Design review of a minibinder against ATP synthase subunit delta

The target is ATP synthase subunit delta from Bacteroides fragilis. Its site is a patch of helices and loops, with hydrophobic side chains bordered by polar and charged ones.

Target sequence: MEVGIISMRYAKALMAYAEERGAEERLYHELVTLAHSFRTVKGFCAVLDNPIVSVNEKFNLICTAADGDHKPSEEFIRFIRLVLKERRETYLQFMSLMYLDLYRKKKHIGVGKLITAVPVDKATEERIRQTAAHILHAYMELETVVDPSIEGGFVFDINDYRLDASIATQLKKVKQQFIDKNRRIV

Starting binder, 69 residues: SDPETAGLSGAERRRYYRKKALMQRFRETGDVRNLEEALSLDDWSPEEKRALVALMRRSYINAGIIPAN

Predicted structure:
Amino acid sequence: MEVGIISMRYAKALMAYAEERGAEERLYHELVTLAHSFRTVKGFCAVLDNPIVSVNEKFNLICTAADGDHKPSEEFIRFIRLVLKERRETYLQFMSLMYLDLYRKKKHIGVGKLITAVPVDKATEERIRQTAAHILHAYMELETVVDPSIEGGFVFDINDYRLDASIATQLKKVKQQFIDKNRRIV
Amino acid sequence: SDPETAGLSGAERRRYYRKKALMQRFRETGDVRNLEEALSLDDWSPEEKRALVALMRRSYINAGIIPAN
């Protein structure tokens, strides 16, 4: 309760500030990158809780995680400074996720997952994204996941819909049809 | 005494001061071996440690705390 309430209050305040500044989309992309860093750099949260790391070092760490070697937006910087000033950095991951959710709902952004047996290049990913956006009449963000167990083809997860054109699933369908035919002989 | 060590066991306090010393040497020298050793006092896998070291080193370079080498 306490974590969720505090995190949502900060996320809503950030959205209001972003709207006032015309910075909603830029902050969205910075927070997508930051949230990704929280997920992929295990121990990032633990470092933010570590008293050996100074407040200024935490600030620089967060900025680097959000924008690599580029300087983040003024609006992002002011938000992180506020979070650190209030000693709320332990909630920053949840604040980020909640802002992303608020923005996606506000902008009617669909989130899709493209699962492939092997990595696809950026041109192929963009072509798939445009096709999905056309079909659904909405802007689509794709997260690409490589899962060799599908053996080939693709799986496309969009808003509770699942389109599964993987070779593994097609083989399962053929195997089941063969089994059903043999049992039906009697 | 140091308020950051209040309530720590003797072993926890020794670990805290060891990490603090290693981090200070990292700030002073830019030698990532000090950062790596400080992180090795916690239970990270080698892959997790490499990713965290890379992010922290890049952050400290971007901030001008250590030189780019």
């Amino acid at each position: 309760m306490e974590v969720g309430i505090i995190s949502m209050r900060y996320a809503k305040a950030l959205m209001a500030y972003a709207e006032e500044r015309g910075a909603e989309e830029r902050l969205y992309h910075e927070l997508v990158t930051l949230a990704h860093s929280f997920r992929t750099v295990k121990g990032f949260c633990a470092v933010l809780d570590n008293p050996i790391v100074s407040v200024n070092e935490k600030f620089n760490l967060i900025c680097t995680a959000a924008d690599g070697d580029h300087k983040p937006s003024e609006e992002f910087i002011r938000f992180i400074r506020l979070v650190l000033k209030e000693r709320r950095e332990t909630y920053l991951q949840f604040m980020s996720l909640m802002y992303l959710d608020l923005y996606r709902k506000k902008k009617h952004i669909g989130v899709g997952k493209l699962i492939t047996a092997v990595p696809v290049d950026k041109a192929t990913e963009e072509r798939i994204r445009q096709t999905a956006a056309h079909i659904l009449h909405a802007y689509m963000e794709l997260e690409t996941v490589v899962d060799p167990s599908i053996e080939g083809g693709f799986v496309f997860d969009i808003n509770d819909y699942r389109l599964d054109a993987s070779i593994a699933t097609q083989l399962k369908k053929v195997k089941q049809q063969f089994i059903d035919k043999n049992r039906r002989i009697v | 005494s140091d308020p950051e060590t209040a309530g720590l066991s003797g072993a926890e306090r020794r670990r805290y001061y060891r990490k603090k010393a290693l981090m200070q040497r990292f700030r002073e020298t830019g030698d990532v071996r000090n950062l790596e050793e400080a992180l090795s006092l916690d239970d990270w896998s080698p892959e997790e440690k490499r990713a965290l070291v890379a992010l922290m080193r890049r952050s400290y370079i971007n901030a001008g705390i250590i030189p780019a080498n």

At the start, binder helix 3 lies across target Val41, Phe44, Val47, Leu61 and Thr64, while helix 1 meets the target loop carrying Ile52. All structures and binding changes described here are computed, and none is confirmed by measurement. Each variant is made from and compared with the parent sequence, meaning the best binder so far, and its edits carry forward only where stated.

1. Serine goes in place of Met23, which rests against target Ile52, and threonine in place of Ile65, which grazes target Glu57. If the binder undergoes these edits, its complex with the target is predicted to form less readily. Neither new residue holds a lasting contact, and binder Arg27 loses its hydrogen bond to the backbone of target Ile52. Serine is probably too short to cover that loop, though the two edits are not tested separately.

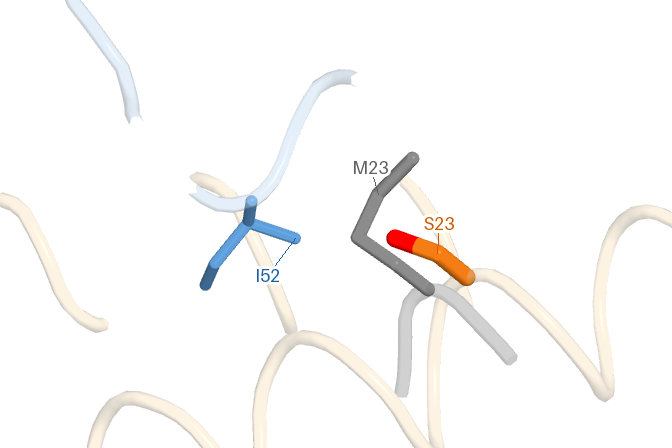
Serine in place of Met23 beside target Ile52, with the old side chain gray, the new one orange and target residues blue. Only one of the repeated predictions is pictured each time, with dashes for its possible hydrogen bonds; some don't hold up in repeat predictions, and the text doesn't count them.

2. Lysine goes in place of Arg27, which bonds to the backbone of target Ile52 and forms a salt bridge with target Glu57. Aspartate goes in place of Asn62, which bonds to the backbone of target Gly68. These edits are expected to weaken the complex greatly. No reliable binding arrangement emerges. Lysine may be unable to span both partners as arginine does, and aspartate may be repelled by target Asp69.

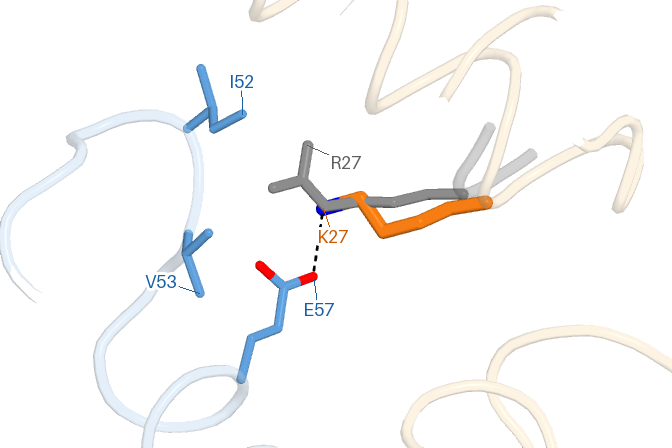
Lysine in place of Arg27, with target Ile52, Val53 and Glu57.

3. Phenylalanine goes in place of Leu39, which has no regular target contact, and glutamate in place of Ile65, which grazes target Glu57. Given these edits, the binder will likely bind the target better, and both carry forward. Phe39 reaches target Val47 and Glu65 brushes target Asn56, although binder Ser59 loses its hydrogen bonds to the target backbone. Added hydrophobic packing by the ring is a plausible cause, but the glutamate may contribute.

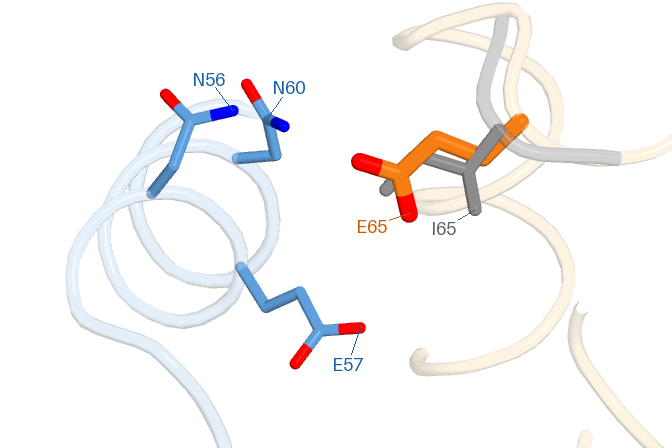
Glutamate in place of Ile65, with target Asn56, Glu57 and Asn60.

4. Glutamine goes in place of Ser59, which sits against target Leu61 and Thr64, and leucine in place of Tyr60, which lies on target Glu57 and hydrogen-bonds to it. This variant loses much of its predicted affinity. Its position on the target becomes uncertain. Glutamine may crowd a tight spot, and leucine lacks the flat face of a ring.

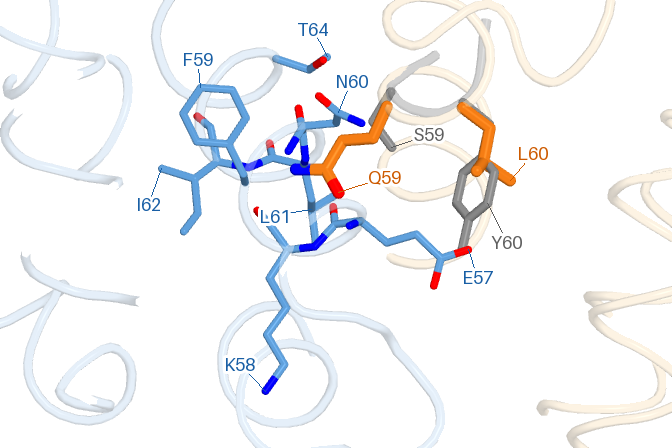
Glutamine in place of Ser59 and leucine in place of Tyr60, overlaid on the parent pose near target Glu57, Leu61 and Thr64.

5. Tyrosine goes in place of Trp44, a loop residue against target Lys42 and Gly43, and histidine in place of Leu52, which covers target Val41, Gly43 and Val47. With these edits, the complex is predicted to form less readily. Tyr44 hydrogen-bonds to target Asn50, and His52 to the backbone of target Lys42 and Gly43. However, binder Leu55 leaves target Val41 and Ala65, and binder Phe39 shifts from target Val47 to Ile52. The new polar bonds apparently do not repay the disturbed hydrophobic packing.

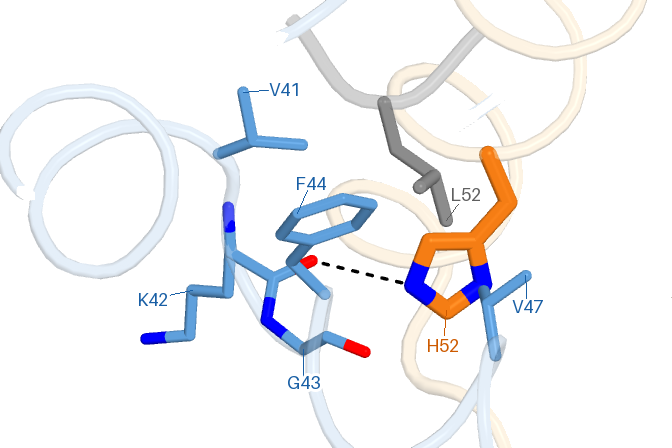
Histidine in place of Leu52, with target Val41, Lys42, Gly43 and Val47.

6. Arginine goes in place of Lys20, which lightly touches target Ile52, and aspartate in place of Tyr60, the partner of target Glu57. The pair is expected to weaken the complex sharply. The binder cannot be placed with confidence. Aspartate removes the ring and brings a negative charge toward the target's glutamate, which suggests repulsion.

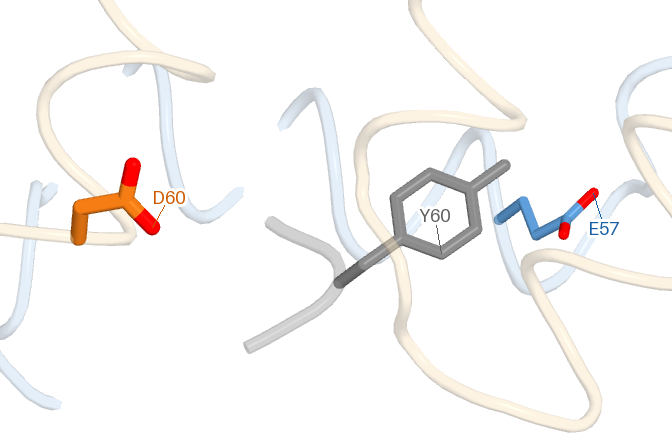
Aspartate in place of Tyr60, overlaid on the parent pose beside target Glu57.

7. Aspartate again goes in place of Tyr60, next to target Glu57, now with serine in place of Glu65, which brushes target Asn56. Given these edits, the binder will likely bind far worse. Again there is no dependable pose. Asp60 is common to this variant and the previous one, making it the likeliest cause.

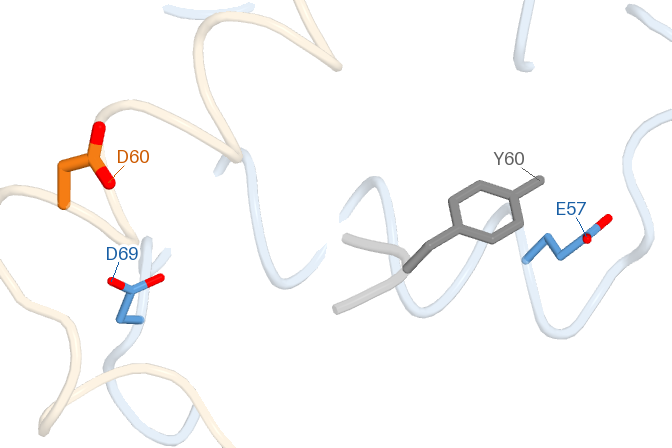
Aspartate in place of Tyr60, overlaid on the parent pose with target Glu57 and Asp69.

8. Tyrosine goes in place of Trp44, which meets target Lys42 and Gly43, and aspartate in place of Glu48, which also meets that lysine. The variant gains predicted affinity and becomes the parent sequence. Tyr44 lies on target Gly43, Asp48 stays against target Lys42, and binder Glu4 picks up target Pro51. These small shifts do not clearly explain the gain, but the result points to His52 as the likelier problem in variant 5.

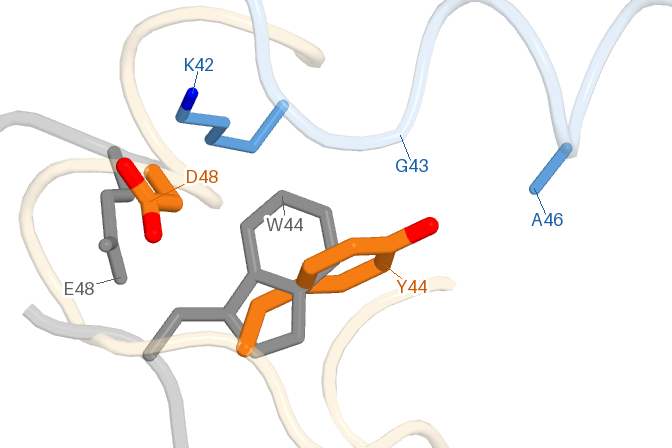
Tyrosine in place of Trp44 and aspartate in place of Glu48, with target Lys42, Gly43 and Ala46.

9. Asparagine goes in place of Arg27, which links target Ile52 and Glu57, and aspartate in place of Glu65, which skims target Asn56 and Asn60. If the binder undergoes these edits, the complex is predicted to form far less readily. No trustworthy contacts can be assigned. Asparagine has neither the charge nor the reach of arginine, so, as in variant 2, loss of that link may be responsible.

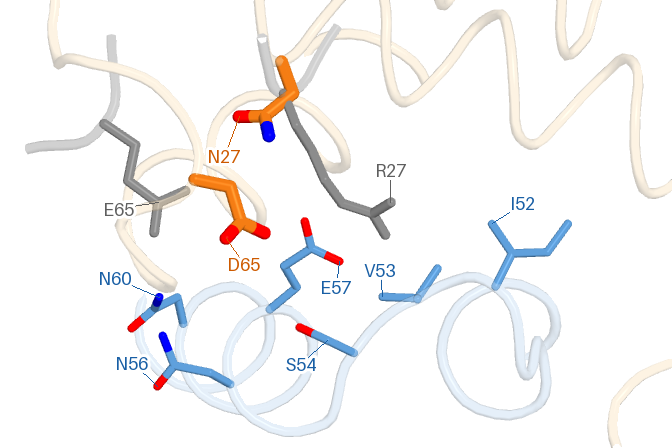
Asparagine in place of Arg27 and aspartate in place of Glu65, overlaid on the parent pose near target Ile52, Asn56, Glu57 and Asn60.

10. Isoleucine goes in place of Arg58, which lies on target Thr64 and forms a salt bridge with target Asp69, and valine in place of Ala63, which touches target Asn60. These edits are expected to weaken the complex severely. The binding arrangement is left unresolved. Isoleucine cannot keep the salt bridge, and both new residues are beta-branched, which may destabilize helix 3.

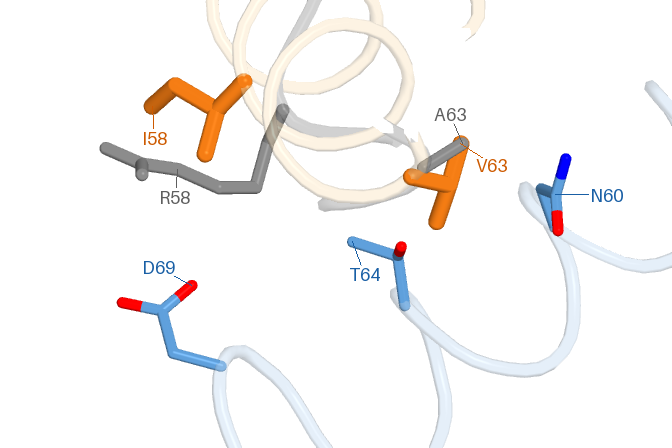
Isoleucine in place of Arg58 and valine in place of Ala63, overlaid on the parent pose near target Asn60, Thr64 and Asp69.

11. Tyrosine goes in place of Phe39, which rests on target Val47, and leucine in place of Ala51, which just reaches target Val41. Given these edits, the binder will likely bind much worse. Tyr39 keeps the contact with target Val47, and Leu51 grazes target Thr40 and Val41, so the contacts do not explain the loss. A buried hydroxyl or extra bulk could be costly.

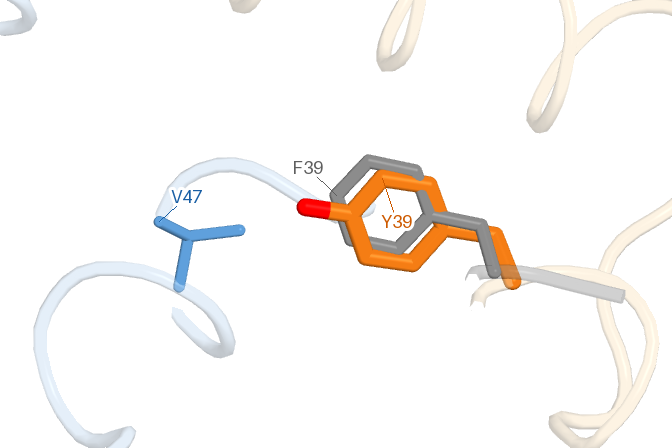
Tyrosine in place of Phe39, with target Val47.

12. Glutamine goes in place of Leu52, which covers target Val41, Gly43 and Val47, and phenylalanine in place of Leu55, which nestles among target Val41, Phe44, Leu61, Thr64 and Ala65. The variant suffers a large loss of computed affinity. It finds no convincing pose. Glutamine brings a polar group to a hydrophobic surface, and phenylalanine may overfill the neighboring hollow.

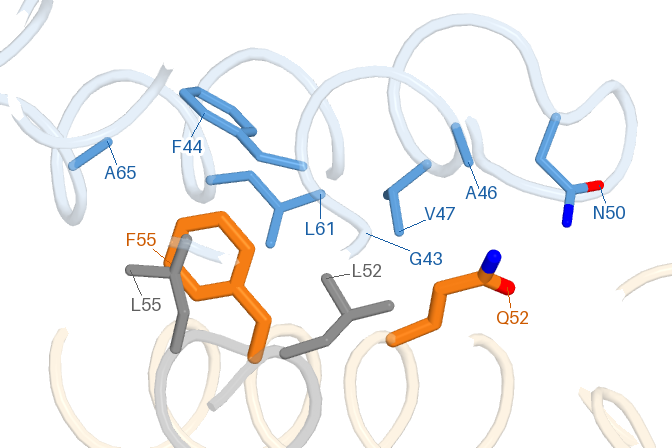
Glutamine in place of Leu52 and phenylalanine in place of Leu55, with target Phe44, Val47, Leu61 and Ala65.

13. Tryptophan goes in place of Met56, which contacts target Val47 and Leu61, and histidine in place of Arg58, the partner of target Thr64 and Asp69. With these edits, the complex is predicted to form less readily. Trp56 additionally reaches target Val53, while His58 meets target Thr64 and Gly68 and trades the salt bridge for a hydrogen bond. Binder Phe39 loses target Val47, and binder Ala63 loses target Asn60. The large ring may displace its neighbors, and weaker charge pairing may add to the cost.

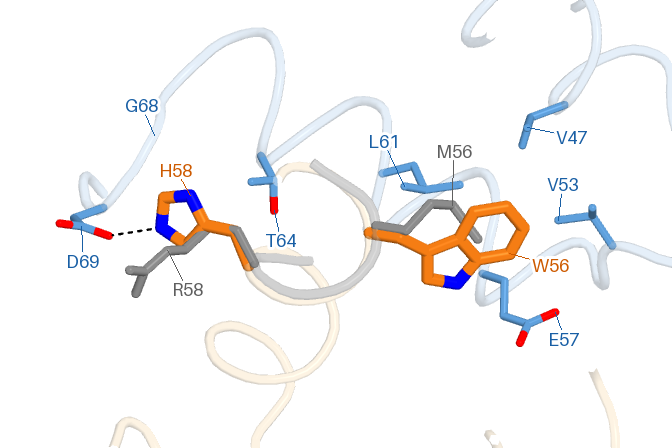
Tryptophan in place of Met56 and histidine in place of Arg58, with target Val47, Val53, Leu61, Thr64 and Asp69.

14. Glutamate goes in place of Lys20, which leans on target Ile52, and isoleucine in place of Phe39, which meets target Val47. The pair is expected to weaken the complex greatly. Neither new residue keeps a stable contact. Binder Met23 and Arg27 also let go of target Ile52, although binder Ser59 regains its backbone bonds. Loosening around that target loop seems to outweigh what helix 3 recovers.

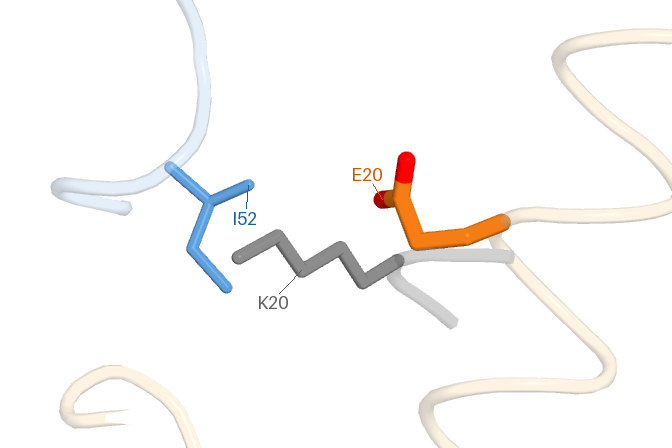
Glutamate in place of Lys20, with target Ile52.

15. Valine goes in place of Phe39, on target Val47, and glutamate in place of Arg58, against target Thr64 and Asp69. Given these edits, the binder will likely bind far worse. Its placement is unreliable. Valine is probably too short to reach the target, and glutamate would turn a salt bridge into a meeting of like charges.

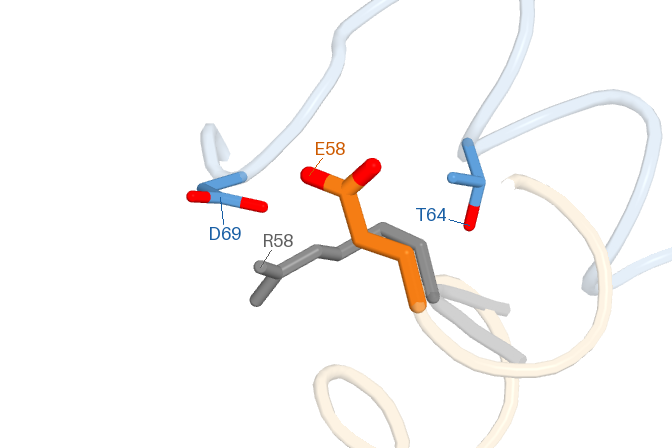
Glutamate in place of Arg58, overlaid on the parent pose with target Thr64 and Asp69.

16. Proline goes in place of Lys19, which brushes target Ile52, and tyrosine in place of Phe39, on target Val47. This variant loses a great deal of predicted affinity. No clear binding geometry results. Proline may break helix 1, but Tyr39 also features in the large loss of variant 11, so either edit could be responsible.

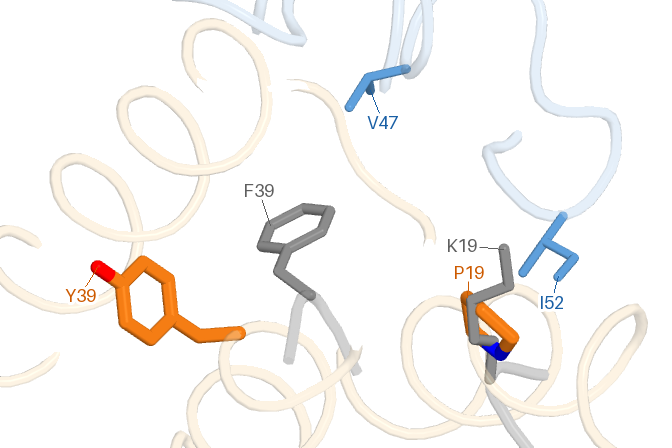
Proline in place of Lys19 and tyrosine in place of Phe39, overlaid on the parent pose near target Val47 and Ile52.

17. Arginine goes in place of Met23, which covers target Ile52, and glutamine in place of Arg58, against target Thr64 and Asp69. If the binder undergoes these edits, the complex is predicted to form much less readily. Arg23 forms a salt bridge with target Glu57, while binder Arg27 loses its bond to the target backbone. Gln58 retains only target Thr64. The new salt bridge appears not to make up for the weaker hold on target Ile52 and Asp69.

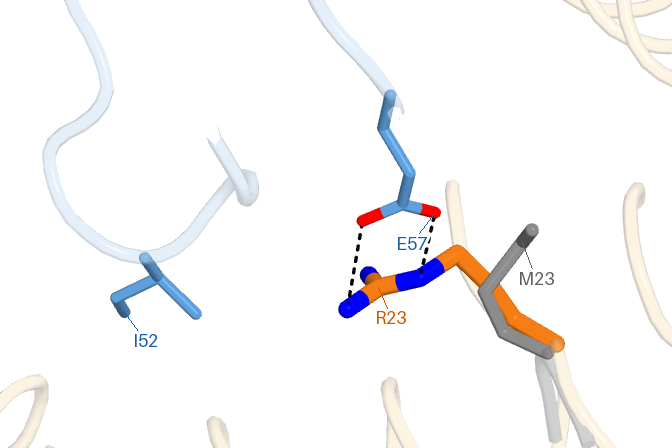
Arginine in place of Met23, with the parent binder overlaid on the new pose beside target Ile52 and Glu57.

18. Glycine goes in place of Ser40, a loop residue without regular target contact, and phenylalanine in place of Tyr60, which lies on target Glu57 and hydrogen-bonds to it. These edits are expected to strengthen the complex, and both are kept. Phe60 stays on the glutamate without the hydrogen bond. Binder Phe39 now also reaches target Asn50, Ile52 and Val53, while binder Lys20 leaves target Ile52 and binder Met56 leaves target Leu61. Glycine may let the adjacent ring settle further in, though neither edit is isolated.

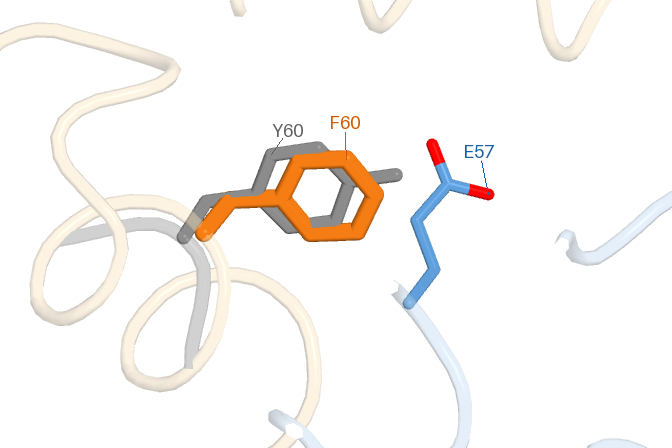
Phenylalanine in place of Tyr60, with target Glu57.

Variant 18 is the best design overall, with far better predicted binding than the start. It differs from the starting binder by Phe39, Gly40, Tyr44, Asp48, Phe60 and Glu65.

Final sequence: SDPETAGLSGAERRRYYRKKALMQRFRETGDVRNLEEAFGLDDYSPEDKRALVALMRRSFINAGEIPAN

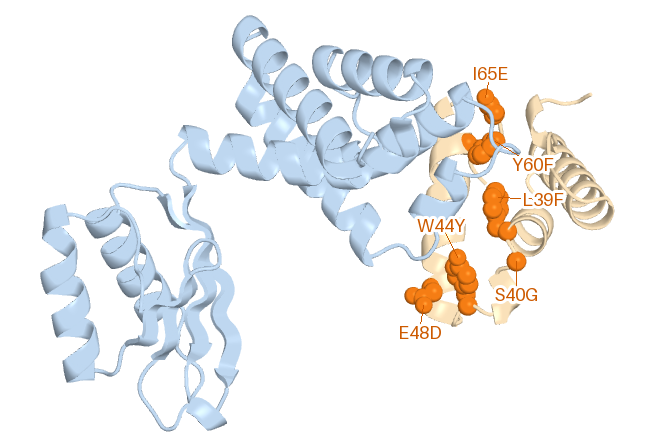
The final complex, with the target pale blue, the binder pale orange and side chains that differ from the start as orange spheres.

Because every variant pairs two edits, preferences at single positions are inferences. The predictions favor a hydrophobic face on binder helix 3, with Leu52, Leu55 and Met56 covering target Val41, Phe44, Val47 and Leu61, and small side chains at binder positions 59 and 63. They favor enclosing target Ile52 with binder Met23 and Phe39, the latter followed by glycine. Binder position 60 suits an aromatic ring, whose hydroxyl appears dispensable. At the rim, they favor arginine at binder position 27, for target Glu57 and the Ile52 backbone, and at 58, for target Asp69.

The predictions disfavor variants with acidic residues at binder positions 58 or 60, polar residues at 23 or 52, bulky rings at 55 or 56, tyrosine or smaller branched residues at 39, or residues that strain the contacting helices. On this target, extra hydrogen bonds and salt bridges are not predicted to help when they come at the expense of hydrophobic packing.